A nanobody against an RNA-binding protein from Thermoprotei

The surface this nanobody covers is made of helices and neighbouring loops on an RNA-binding protein from Thermoprotei, and it mixes charged side chains with hydrophobic ones.

Target sequence: MRIHQEEGIQTQRCGETSKEKITEKIHGRADVNIGKKGVTQEVVDEIKKRLEKEGLLKIKINKNIYVQEGISIDEFARILAQKTDSEVIDIRGRTIIIAKRK

Starting nanobody: QVQLVESGGGLVQAGGSLRLSCAASRRISSLFAMAWFRQAPGKEREFVAKIIWSGDTTTYGDSVKGRFTISRDKGKNTVYLQMDSLKPEDTAVYYCAASNEIGGKPRPENMQYWGQGTQVTVSS

Numbering runs sequentially along each chain, not by an antibody scheme. At the outset, the nanobody's Lys50 forms a salt bridge with target Glu69, while its third binding loop, CDR3, lies against target Val39, Thr40 and Phe76. All structures are computed, and so is every verdict on whether a change strengthens, weakens or maintains binding. Every change is to the nanobody, and each variant is built on and compared with the best design so far.

Problem. What happens if CDR3 takes glutamate 101 to proline and isoleucine 102 to serine?

Solution. The variant ranks lower, and the model cannot place it reliably. Glu101 rested on target Thr40 and hydrogen-bonded to the Gln41 backbone, while Ile102 paired backbones with target Val39 and nestled against Val39 and Phe76. Proline's rigidity or serine's small, polar side chain could each spoil that fit.

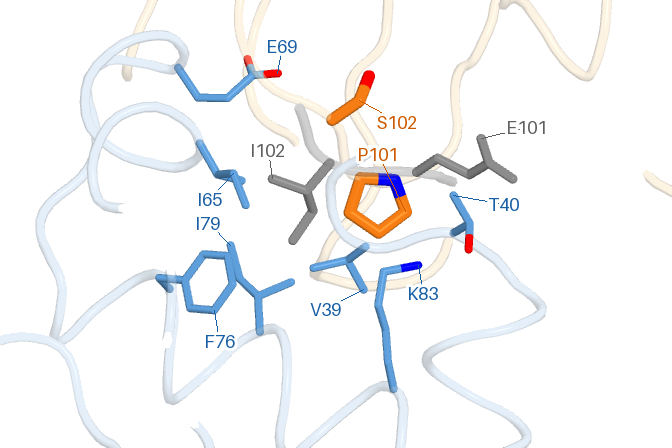
Glutamate 101 to proline and isoleucine 102 to serine, overlaid on the earlier pose near target Val39, Thr40 and Phe76, with old side chains gray, new ones orange and target residues blue. Here and below, any dashes link polar atoms that lie close in one sampled model; the text counts only contacts that most of the models share.

Problem. What about serine 30 to valine in CDR1, with asparagine 100 to serine in CDR3?

Solution. The modelled interaction is about the same, and the starting design stays. Both positions hydrogen-bond to target Lys83 through their backbones, before and after, which probably explains why these side chains can be exchanged.

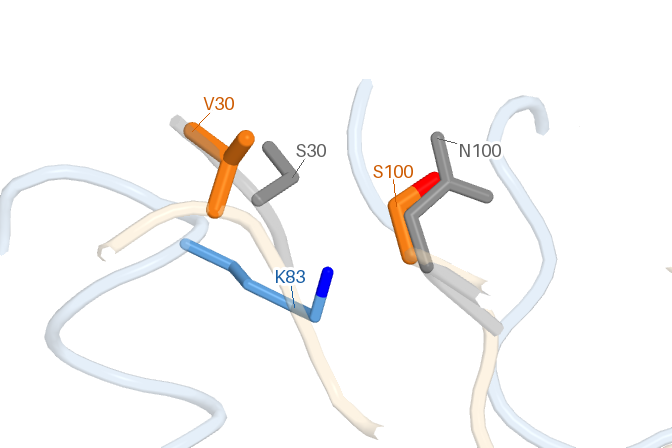
Serine 30 to valine and asparagine 100 to serine, with target Lys83.

Problem. How does serine 30 to glycine fare alongside glycine 55 to proline in CDR2?

Solution. This variant ranks higher, and both changes are carried forward. Gly30 keeps the backbone bond to target Lys83. Where Gly55 only grazed target Glu75, the proline ring settles against Glu75 and Ile71, perhaps also steadying the loop. Elsewhere, Ile52 gains contact with target Glu69, and Ile102 with Lys83. Neither change can take the credit alone.

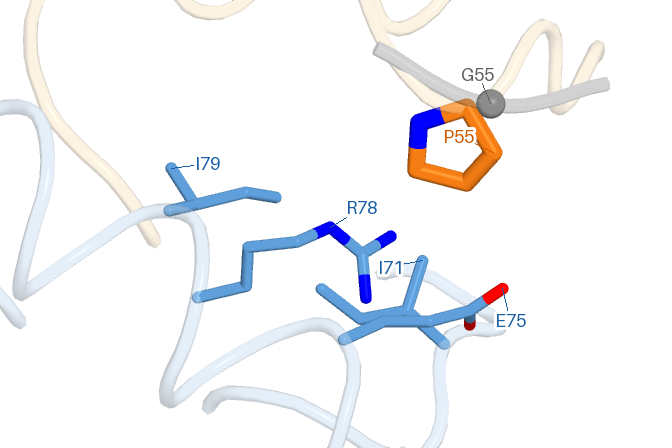
Glycine 55 to proline, with target Ile71 and Glu75.

Problem. What follows from phenylalanine 32 to leucine in CDR1, proline 55 to serine and isoleucine 102 to tyrosine?

Solution. By the model, the variant is far less likely to bind, and its position is uncertain. Phe32 lay against target Glu69 and Ile79, Pro55 against Ile71 and Glu75, and Ile102 against Val39, Phe76, Ile79 and Lys83. Leucine and serine offer less nonpolar surface, and tyrosine may be too bulky.

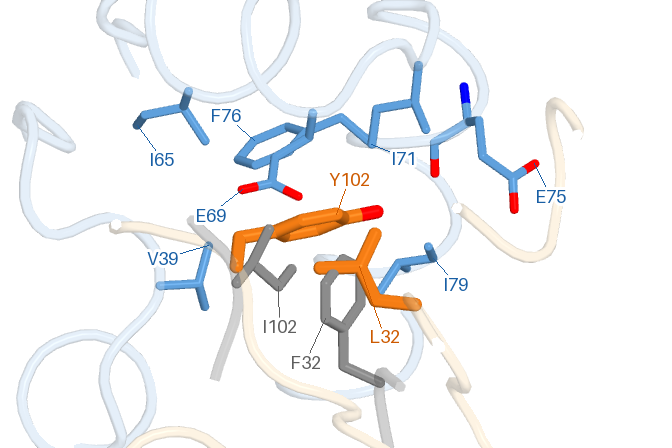
Phenylalanine 32 to leucine and isoleucine 102 to tyrosine, with target Val39, Glu69, Phe76 and Ile79.

Problem. What does glycine 103 to histidine do in CDR3?

Solution. The modelled interaction gets much stronger, and His103 is kept. Glycine offered only a backbone hydrogen bond to target Glu69, whereas histidine reaches the backbone of target Lys37. Gly104 now supplies a backbone bond to Glu69, Ile102 also meets Glu69, and Thr57 meets target Ile71. The loop seems to gain an anchor without letting go of Glu69.

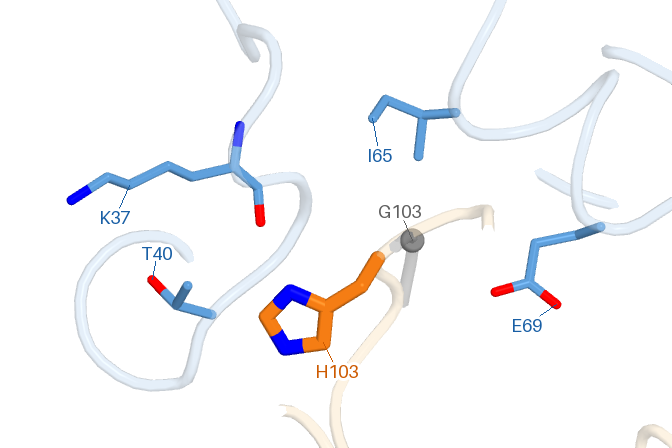
Glycine 103 to histidine, with target Lys37, Thr40 and Glu69.

Problem. How do threonine 57 to tryptophan, isoleucine 102 to tyrosine and lysine 105 to tyrosine play out?

Solution. They are expected to hurt badly, and no dependable pose emerges. In CDR2, Thr57 sat against target Gly70 and Ile71. In CDR3, Ile102 lay among target Val39, Glu69, Phe76 and Lys83, and Lys105 leaned on Gln68 and bonded to it through its backbone. Large rings could crowd any of these places.

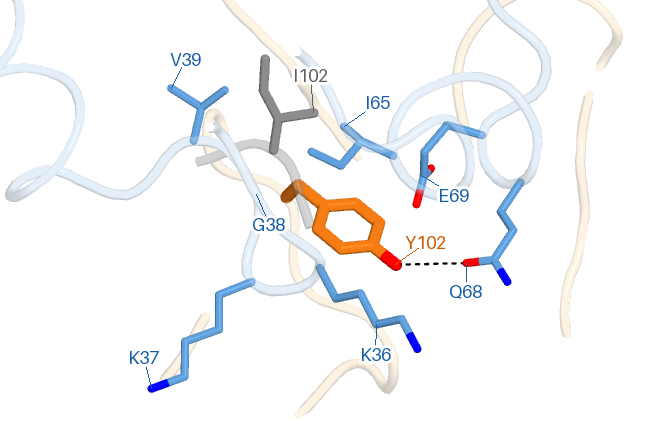
Isoleucine 102 to tyrosine, with target Val39, Ile65 and Glu69.

Problem. What comes of glycine 30 to leucine, threonine 57 to serine and isoleucine 102 to threonine?

Solution. The variant ranks far lower, with no trustworthy placement. Leucine restricts the backbone that bonded to target Lys83, serine drops a methyl group near Gly70 and Ile71, and threonine brings a hydroxyl to hydrophobic Val39 and Phe76. Any of these might be responsible.

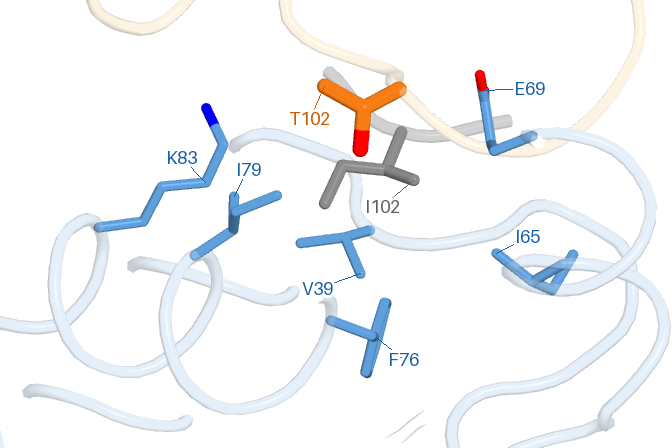
Isoleucine 102 to threonine, overlaid on the earlier pose near target Val39 and Phe76.

Problem. Where do asparagine 100 to glutamate and glycine 104 to threonine lead?

Solution. Binding becomes much less likely, by the model, and the pose is unresolved. Both CDR3 residues used their backbones, Asn100 to bond with target Lys83 and Gly104 with Glu69. A branched side chain may not fit where glycine sat, though the added charge could also matter.

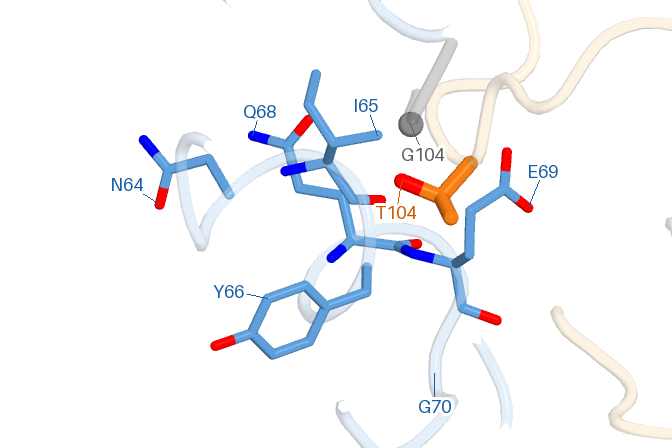
Glycine 104 to threonine, overlaid on the earlier pose near target Ile65, Gln68 and Glu69.

Problem. What if CDR2 takes isoleucine 52 to valine, serine 54 to asparagine and threonine 59 to isoleucine?

Solution. The ranking falls steeply, and the model settles on no clear arrangement. Ile52 pressed against target Glu69, while Ser54 only brushed Ile79 and Thr59 only brushed Glu69. Shortening Ile52 threatens the firmest of these contacts, but the variant cannot separate the causes.

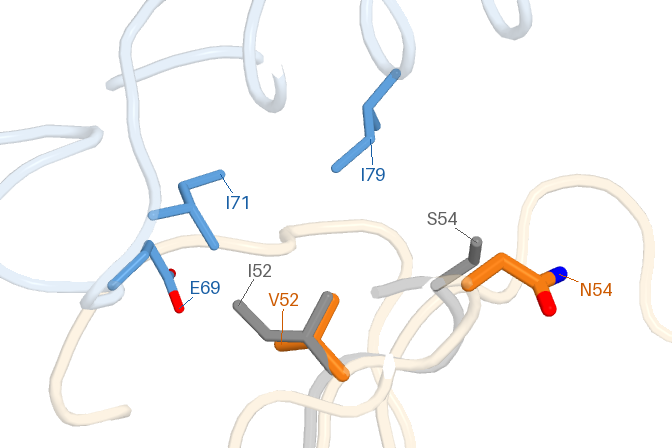
Isoleucine 52 to valine and serine 54 to asparagine, overlaid on the earlier pose near target Glu69, Ile71 and Ile79.

Problem. What is the effect of glycine 30 to serine, which restores the starting residue?

Solution. The modelled interaction gets much weaker. The backbone bond to target Lys83 survives, but Lys105 loses its backbone bond to target Gln68. The local contacts do not explain so large a drop. Serine and valine were comparable earlier, so glycine's flexibility may matter particularly in the design as it now stands.

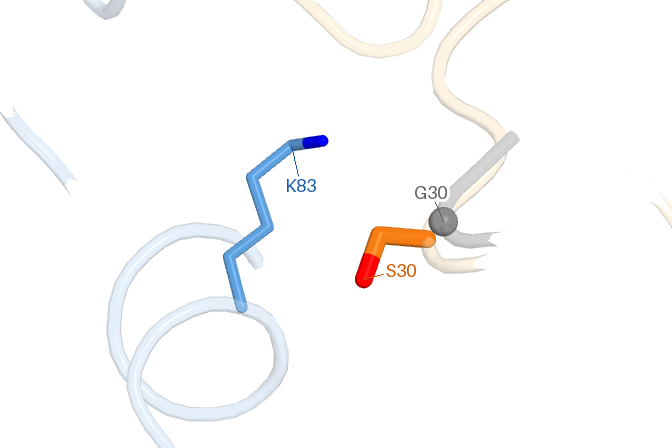
Glycine 30 to serine, with target Lys83.

Problem. How does CDR3 respond to asparagine 100 to arginine and glutamate 101 to arginine?

Solution. This pair is expected to hurt greatly, and it leaves the pose in doubt. Asn100 bonded through its backbone to target Lys83, and Glu101 held Thr40 and Gln41. Arginine cannot accept a hydrogen bond as glutamate does, and Lys83 may repel the new positive charge.

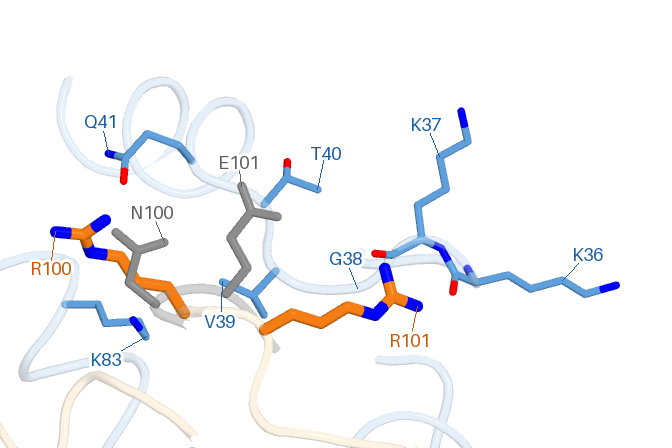
Asparagine 100 to arginine and glutamate 101 to arginine, overlaid on the earlier pose near target Thr40, Gln41 and Lys83.

Problem. What does isoleucine 52 to valine do by itself?

Solution. It ranks far lower, without a credible pose. Valine is just one carbon smaller, so the contact with target Glu69 appears to need isoleucine's reach. This change could by itself account for the fall of the earlier CDR2 variant that contained it.

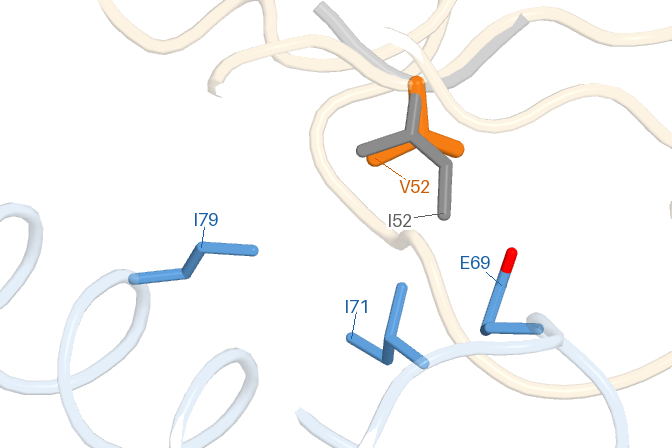
Isoleucine 52 to valine, overlaid on the earlier pose near target Glu69, Ile71 and Ile79.

Problem. What results from phenylalanine 32 to tyrosine, histidine 103 to arginine and asparagine 110 to tyrosine?

Solution. The variant is more likely to bind, by the model, and all three changes are kept. Tyr32 still lies against target Glu69 and Ile79, and adds a hydrogen bond to Glu69, as its hydroxyl allows. Arg103 retains the bond to the target's Lys37 backbone, stretches along Thr40 and bonds to Glu69 through its own backbone. CDR3 position 110 makes no lasting target contact before or after. The new bonds plausibly help, though no change is isolated.

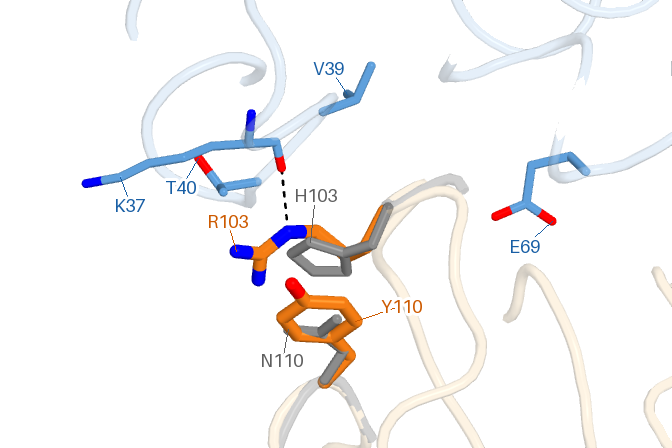
Histidine 103 to arginine and asparagine 110 to tyrosine, with target Lys37, Thr40 and Glu69.

Problem. What about asparagine 100 to glutamate, glutamate 101 to lysine and glycine 104 to phenylalanine?

Solution. They are expected to hurt severely, and the model finds no convincing placement. The old residues bonded to target Lys83, Gln41 and Glu69, respectively. Lysine reverses the charge at 101 and phenylalanine adds a ring where there was no side chain, so several explanations are possible.

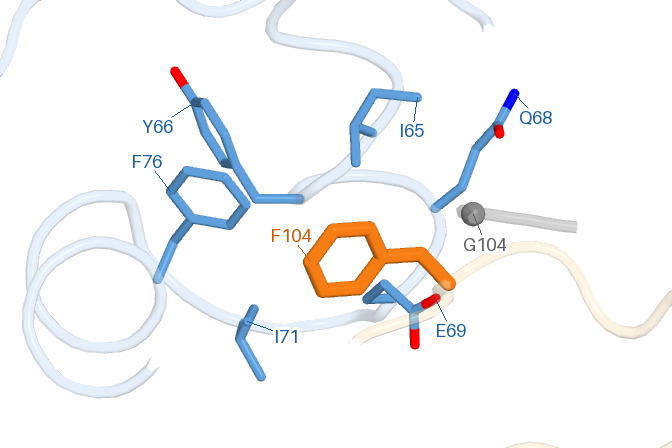
Glycine 104 to phenylalanine, overlaid on the earlier pose near target Ile65, Gln68 and Glu69.

Problem. How does glutamate 101 to serine fare alone?

Solution. The modelled interaction weakens sharply. Glutamate lay along target Thr40 and bonded to the Gln41 backbone, whereas serine merely skims Val39, Thr40 and Gln41. Ile102 gains contact with target Ile79, but that does not compensate. Serine is polar, yet apparently too short.

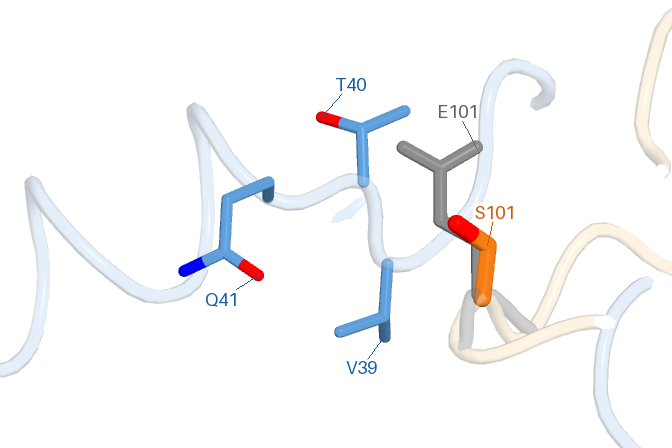
Glutamate 101 to serine, with target Val39, Thr40 and Gln41.

Problem. What happens with glycine 30 to proline?

Solution. The variant ranks much lower and cannot be positioned with confidence. Gly30 bonded to target Lys83 through its backbone, and proline's ring may forbid the shape that CDR1 needs here.

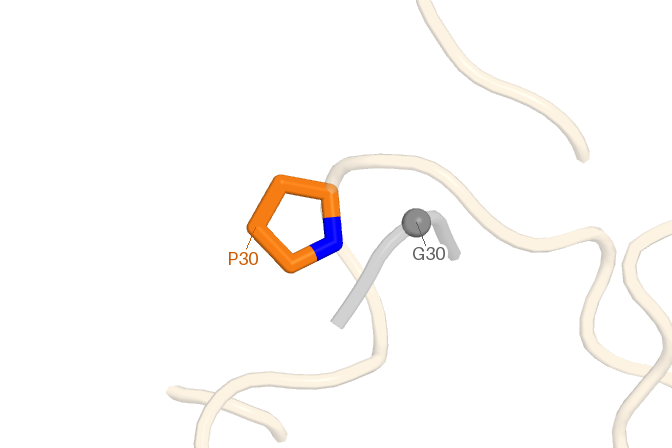
Glycine 30 to proline, overlaid on the earlier pose, with no target residue near enough to be drawn.

The best design overall carries Gly30, Tyr32, Pro55, Arg103 and Tyr110. It ranks far above the start, and the model is confident of its interface.

Final nanobody: QVQLVESGGGLVQAGGSLRLSCAASRRISGLYAMAWFRQAPGKEREFVAKIIWSPDTTTYGDSVKGRFTISRDKGKNTVYLQMDSLKPEDTAVYYCAASNEIRGKPRPEYMQYWGQGTQVTVSS

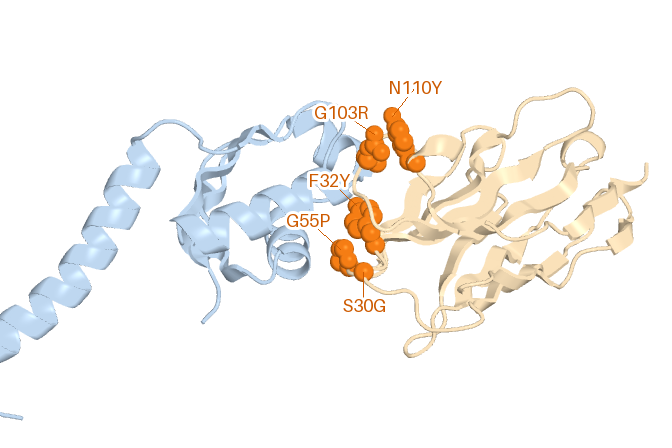
The whole final complex, with the target pale blue, the nanobody pale orange and side chains that differ from the start as orange spheres.

The predictions favor a binder that surrounds target Glu69, with a salt bridge from Lys50, a hydrogen-bonding ring at 32, isoleucine at 52 and backbone bonds from Arg103 and Gly104. Along the target's loop, they favor glutamate at 101 to reach Gln41, and histidine or arginine at 103 to reach the Lys37 backbone. Between those positions, Ile102 gives a hydrophobic fit to target Val39 and Phe76, although it was never changed alone. Pro55 and Thr57 cover target Ile71, and the backbones of Gly30 and Asn100 hold Lys83.

The clearest things to avoid, by the model, are shortening Ile52 or Glu101 and replacing Gly30 in the improved designs. With less certainty, because those changes came in groups, the predictions also disfavor polar or aromatic residues at 102, bulk at 104, a charge at 100 and positive charge at 101.